The target is large ribosomal subunit protein bL25 from Alphaproteobacteria: MADMPIIEARTRAEAGKGAARRTRREGMVPAVIYGGGADPQPIAIKDNVLMRALKAGKFRSTLINVRVDGVDNRVICRDVQRDVVKDLPIHADFLRLSEGSRINLYIPVEFINEDDCPGLRAGGVLTVVRNEVELKVTAGSIPEKLIADLSGMNIGDTITISKIDLPKGTRPMITDRDFMIANISAPSALLSADAEEDEGEEAEADAEEAEEEASKE

The starting design is a 94-residue minibinder: GRKYNLNIYIRRVYGDDDDPDSDYFFVNVELEGVEANEVADRIADRAKRLAEEVLRRYDPDDIDDLARLRLEVDEDDEEEDVLRRVRRRLERLR

In silico complex, binder last:
Amino acid sequence: MADMPIIEARTRAEAGKGAARRTRREGMVPAVIYGGGADPQPIAIKDNVLMRALKAGKFRSTLINVRVDGVDNRVICRDVQRDVVKDLPIHADFLRLSEGSRINLYIPVEFINEDDCPGLRAGGVLTVVRNEVELKVTAGSIPEKLIADLSGMNIGDTITISKIDLPKGTRPMITDRDFMIANISAPSALLSADAEEDEGEEAEADAEEAEEEASKE
Amino acid sequence: GRKYNLNIYIRRVYGDDDDPDSDYFFVNVELEGVEANEVADRIADRAKRLAEEVLRRYDPDDIDDLARLRLEVDEDDEEEDVLRRVRRRLERLR
């Protein structure tokens, strides 16, 4: 039976900048587990193990099991710091989940029923403003995704947060307005006058720029 | 009224070894002991922003690698009073 992903980790004896650097030189990513009423626990995770989990996607919005020296911890990843140049993880933060704890998470939006969307059939384009929504959630009831139903939508229609069925106990972080998730936009008319006008303006602007440079001496 | 805990976790994040100014503080806030409650949710969000604001002035070397602030809050407490308590606790970390 498939369960939460398991990430193997080891306890770290020391914390701090020097200890973290030594850990990285050993091919490990320093990390910490905190929350859930227990003391913070410094740990280390092999580079390749963490990278594989990150590449699988949804790592920060998925419940995971971090096994520290054989002891399982039910956690969610709160942050992964990466080296800007090398794009390698240099630190990770994990929060232990207490069933009643409330935390902020970005929950992905899944768009469904594209085949039943008249606006898309008419050549409209789905313009996504937010592919994730930040929600305050209870840790024991983390939604995997929000569903945005495209059925029956026409060009010019929008999906706002009020049109999404939010899971019970969740609350959007923005509460003072009915913010937009996505809309169905009119197509860029590739075979119409609008497409020709856009191409003409771009070509005309390029030609003006070239002529202006030639006349400057 | 009912009581809950506001937990503020502050971790010093070590940046590039070649750039000492790349260190910063990561703040995470957890509400413990309360169901879906708009007032508590707002207090937690404001506490996070307040912590980030206050910590901007701190030298990363002045604070332990990980600090935890735990405040017991009554549901009837005034929001501004809770945030004042948070500020006082943050200022004692120096």

The target's site spans strands bearing Val32, Tyr34, Arg78, His91 and Asp93, a loop from Gly35 to Pro40, and a basic helix with Lys17, Arg21 and Arg24. It extends to Arg102, Lys136 and Arg171. All structures and binding effects here are computed, and none has been checked by experiment.

## Step 1: Y24W

Problem: What does Y24W, in the binder's second strand, do?

Solution: Computed binding holds steady. Tyrosine only grazes target Asp79 and Gln81, and tryptophan only Gln81, so the larger ring finds little to grip. The starting design remains the current lead.

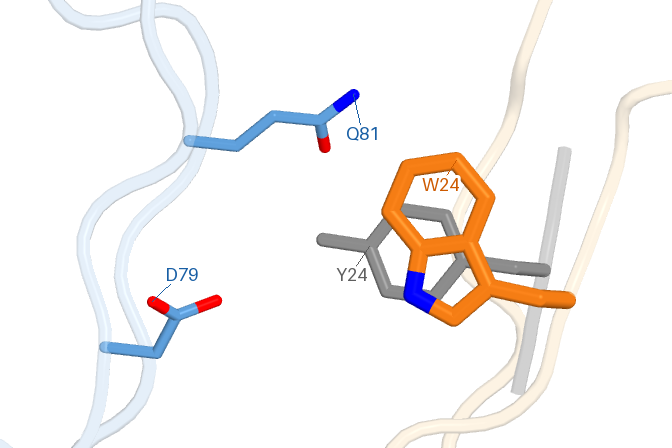
Y24W beside target Asp79 and Gln81, with the old side chain gray, the new one orange and target residues blue. Here and below, any dashes link polar atoms that lie close in one sampled model; only those that persist from model to model count as bonds in the text.

## Step 2: L66M

Problem: How does L66M, in the binder's third strand, fare?

Solution: Predicted binding is about the same, and the swap is dropped. Leucine rests on target Pro40, while the flexible, still nonpolar methionine also reaches Tyr34. Contacts lost elsewhere may offset that gain.

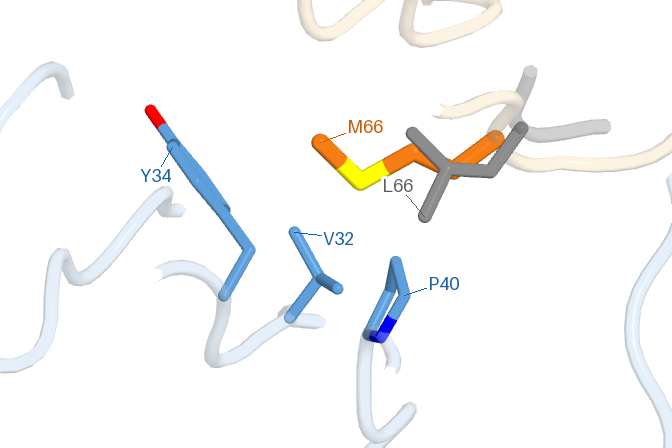
L66M with target Val32, Tyr34 and Pro40.

## Step 3: L31E

Problem: What follows from L31E, in the binder's second strand?

Solution: Computed binding goes down sharply, so leucine stays. It lies against target Arg102, and their backbones share a hydrogen bond. The variant cannot be placed reliably on the target, leaving its contacts unknown, but a negative charge may be poorly tolerated here.

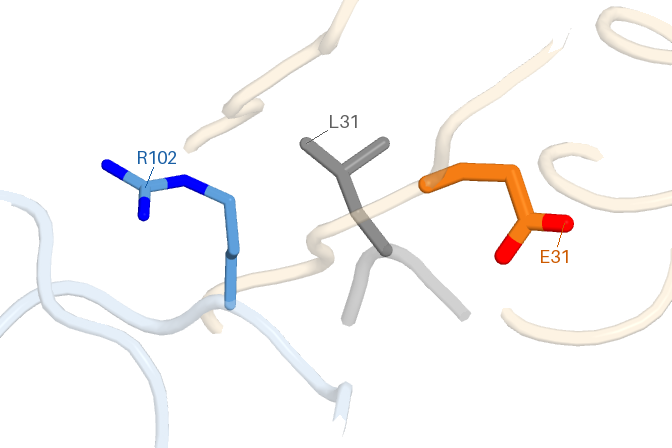
L31E laid onto the earlier pose, beside target Arg102.

## Step 4: V29T

Problem: How does V29T, in the same strand, affect binding?

Solution: It is predicted to weaken binding greatly and is discarded. Valine only brushes target Arg102 and Ile103, and the variant has no dependable bound arrangement. Such light contact cannot explain the loss; perhaps threonine's hydroxyl disturbs the binder's own packing.

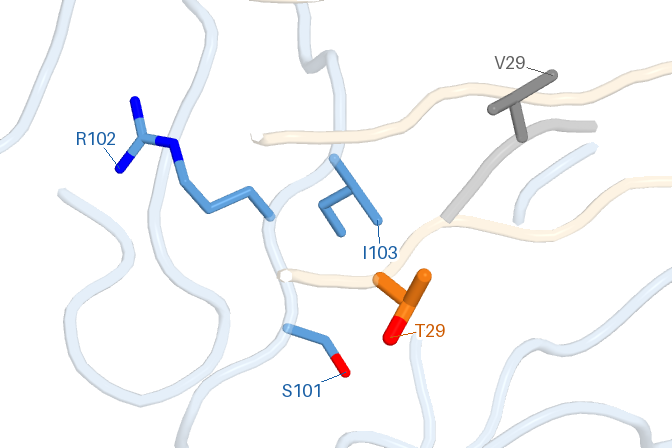
V29T laid onto the earlier pose, near target Ser101, Arg102 and Ile103.

## Step 5: L31G

Problem: What happens when L31G removes a second-strand side chain?

Solution: Computed binding hardly moves, and the current lead stands. The contacts with target Arg102 disappear, but binder Glu30 gains contacts with target Gly35 and Gly36, possibly compensating. Leucine itself appears dispensable.

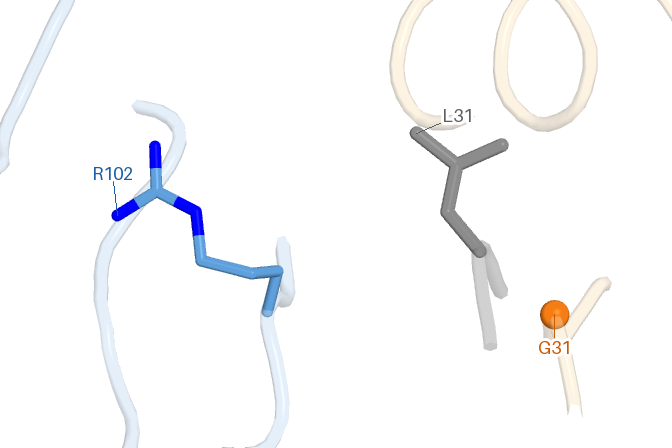
L31G beside target Arg102.

## Step 6: D45E

Problem: What comes of D45E, in the binder's first helix?

Solution: Binding is predicted to stay level, and aspartate remains. It has a hydrogen bond to target Asn104, a salt bridge to Lys136 and contact with Met173. The longer glutamate holds none steadily, suggesting that they contribute little or are offset elsewhere.

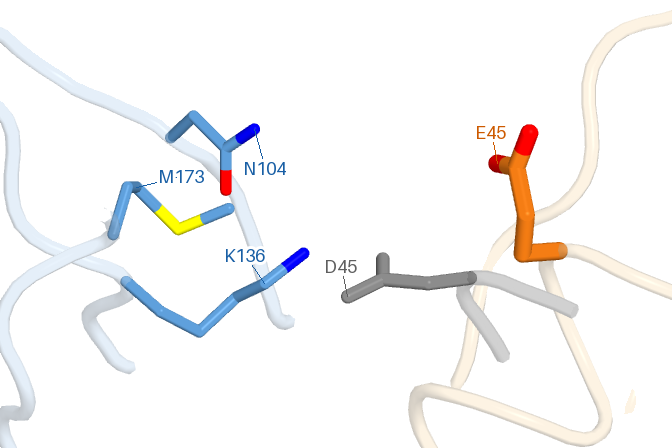
D45E with target Asn104, Lys136 and Met173.

## Step 7: E32D

Problem: How does E32D, shortening a second-strand acid, fare?

Solution: The variant is expected to bind about equally well and is set aside. Glutamate has no lasting target partner, and aspartate merely skims target Ser98, Gly100 and Ser101.

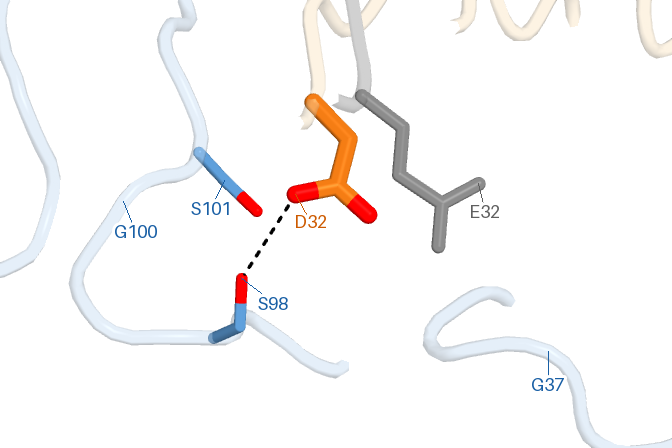
E32D near target Ser98, Gly100 and Ser101.

## Step 8: L31Y

Problem: What if L31Y puts an aromatic ring in the second strand?

Solution: Computed binding is essentially unchanged, so leucine stays. Tyrosine loses target Arg102 and finds no stable replacement. With both glycine and tyrosine tolerated, glutamate's penalty probably reflects charge more than size.

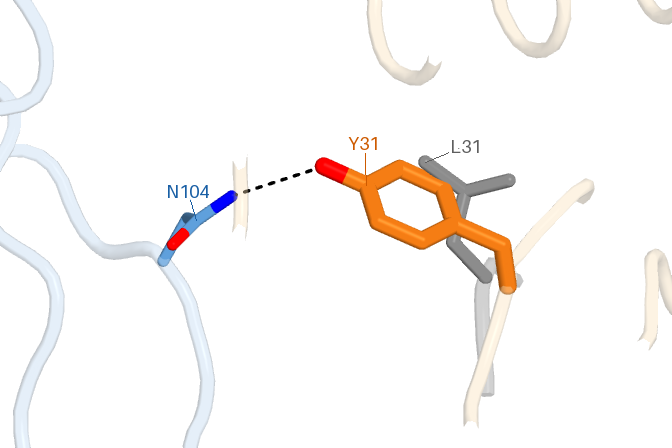
L31Y near target Asn104, with the old binder laid onto the new pose.

## Step 9: V29A/E38Y

Problem: What does V29A/E38Y, spanning the second strand and first helix, do?

Solution: The pair is predicted to weaken binding and is dropped. Alanine loses valine's faint target contacts. Binder Glu38 lies against target Arg171, whereas tyrosine only grazes Arg171 and Met173. The binder also shifts position, and neither swap can be blamed alone.

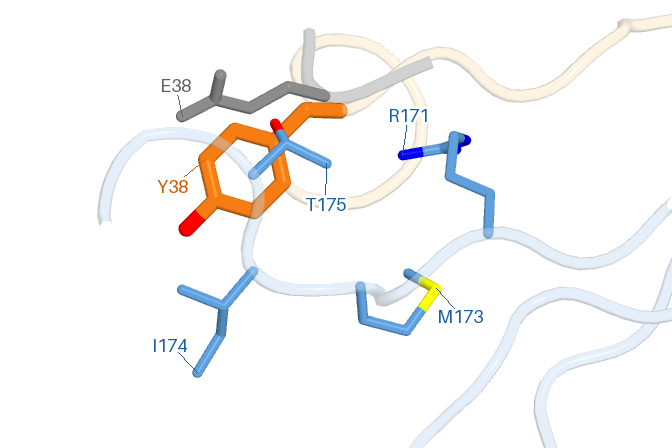
E38Y near target Arg171 and Met173, with the old binder laid onto the new pose.

## Step 10: R11F

Problem: What follows from R11F, in the binder's first strand?

Solution: Computed binding goes up, making this the current lead. Arginine forms a hydrogen bond with target His91 and a salt bridge with Asp93. Phenylalanine gives up those bonds but still touches both residues and adds target Val32 and Tyr34. Covering this nonpolar patch seems worth more than the polar pairing.

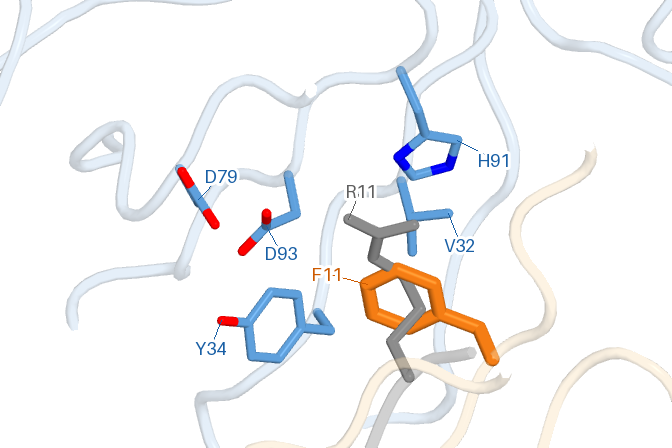
R11F among target Val32, Tyr34, His91 and Asp93.

## Step 11: G15T

Problem: How does G15T, in the loop after the first strand, fare?

Solution: The variant is expected to be a weaker binder, so glycine stays. Threonine keeps the backbone hydrogen bond to target Arg24 and adds one to Lys17. However, loop contacts rearrange, and binder Tyr9 loses its bond to target Gly37. The loop may need glycine's flexibility.

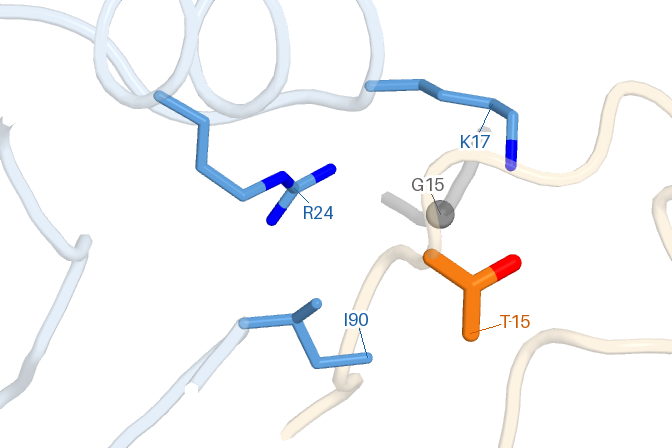
G15T with target Lys17, Arg24 and Ile90.

## Step 12: L66Q

Problem: What does L66Q, in the third strand, change?

Solution: Computed binding goes down, and leucine is retained. In the current lead it sits against target Pro42, while glutamine meets Pro40 instead. Since methionine is tolerated in step 2, these proline rings probably favor a nonpolar partner.

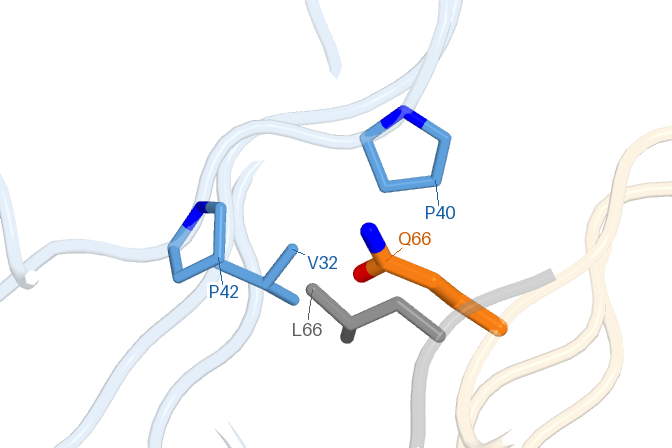
L66Q with target Val32, Pro40 and Pro42.

## Step 13: R68L

Problem: What comes of R68L, farther along that strand?

Solution: It is predicted to strengthen binding and joins R11F in the current lead. Arginine touches target Gly37 and Ala38, bonding to the Gly37 backbone and pairing with Asp39. Leucine simply rests on Ala38 and Asp39, while binder Tyr9 gains a hydrogen bond to target Gly36. The shorter side chain may let this target loop fit more closely.

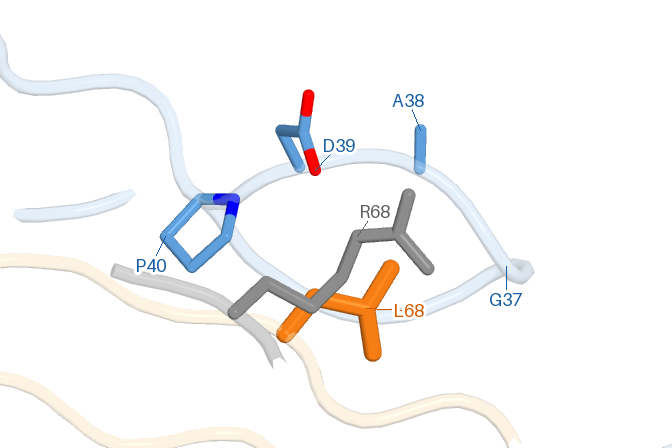
R68L beside target Gly37, Ala38, Asp39 and Pro40.

## Step 14: N28D/E32R

Problem: How does N28D/E32R, in the second strand, affect binding?

Solution: Computed binding goes up, and both swaps enter the current lead. Binder Asp28 keeps asparagine's hydrogen bond to target Tyr34 and loses contact with Ile103, but adds a hydrogen bond to Asn104 and a salt bridge to Arg78. Binder Arg32 replaces glutamate's glancing contacts by lying against target Gly36 and hydrogen bonding to Ser98 and Ser101. Either swap, or both, could account for the gain.

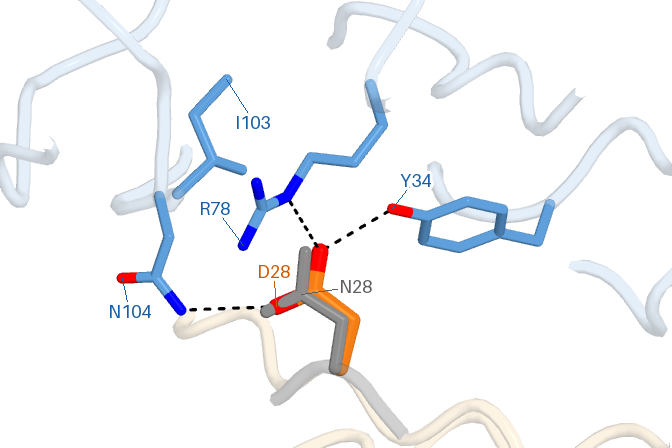
N28D with target Tyr34, Arg78, Ile103 and Asn104.

## Step 15: D45N

Problem: What happens when D45N removes a charge from the first helix?

Solution: Predicted binding stays level, and the current lead stands. A hydrogen bond replaces the salt bridge to target Lys136 and contact with Met173 persists, so the charge seems unnecessary.

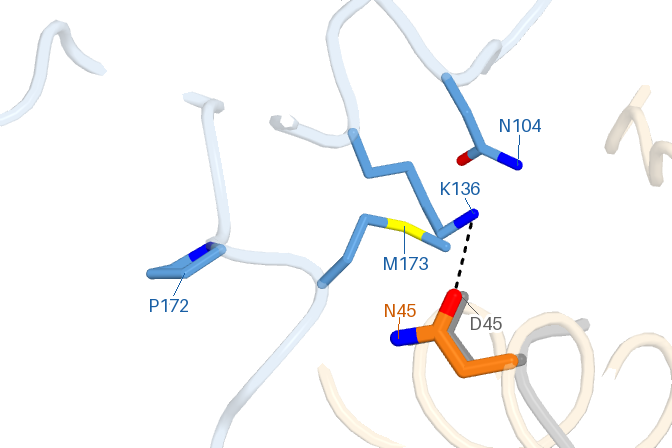
D45N near target Asn104, Lys136 and Met173.

## Step 16: D45L

Problem: What if D45L makes that position nonpolar?

Solution: Computed binding barely changes, and the swap is left out. Leucine loses the salt bridge to target Lys136 and only brushes Met173 and Thr175. As with glutamate and asparagine, the position appears permissive.

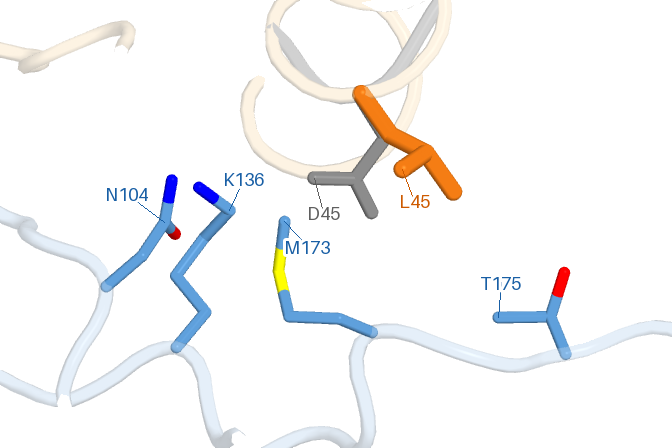
D45L near target Lys136, Met173 and Thr175.

## What the predictions favor

The best design, R11F/N28D/E32R/R68L, is expected to be a much stronger binder than the start: GRKYNLNIYIFRVYGDDDDPDSDYFFVDVELRGVEANEVADRIADRAKRLAEEVLRRYDPDDIDDLALLRLEVDEDDEEEDVLRRVRRRLERLR

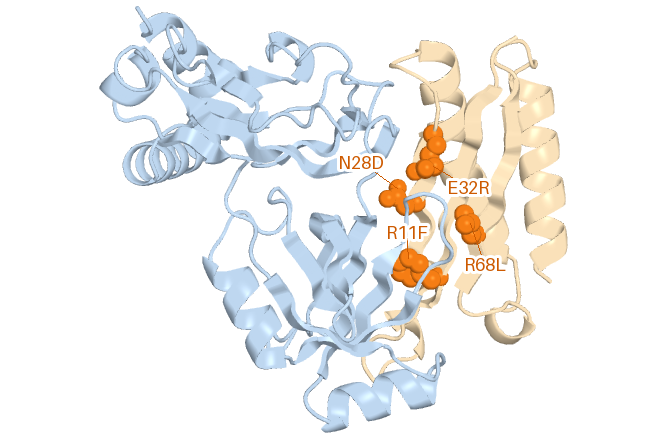
The final complex, with the target pale blue, the binder pale orange and side chains that differ from the start as orange spheres.

The predictions favor a binder sheet that offers nonpolar groups around target Val32, Tyr34 and the stretch from Ala38 to Pro42. That means an aromatic ring at binder position 11, alongside Tyr9 and Phe26, and leucine-like side chains at 66 and 68. At both 11 and 68, nonpolar packing outperforms a salt-bridging arginine.

On the second strand, they favor Asp28 and Arg32 as a pair, the acid facing target Arg78 and the arginine reaching target Ser98 and Ser101. Binder Asp17, Asp23 and Asp41 also meet basic target residues, though no swap tests them.

The models support keeping binder Gly15 and Val29, and avoiding threonine at either position, glutamate at 31 and glutamine at 66. Position 45 accepts every replacement tried, a reminder that a visible contact need not add to predicted binding.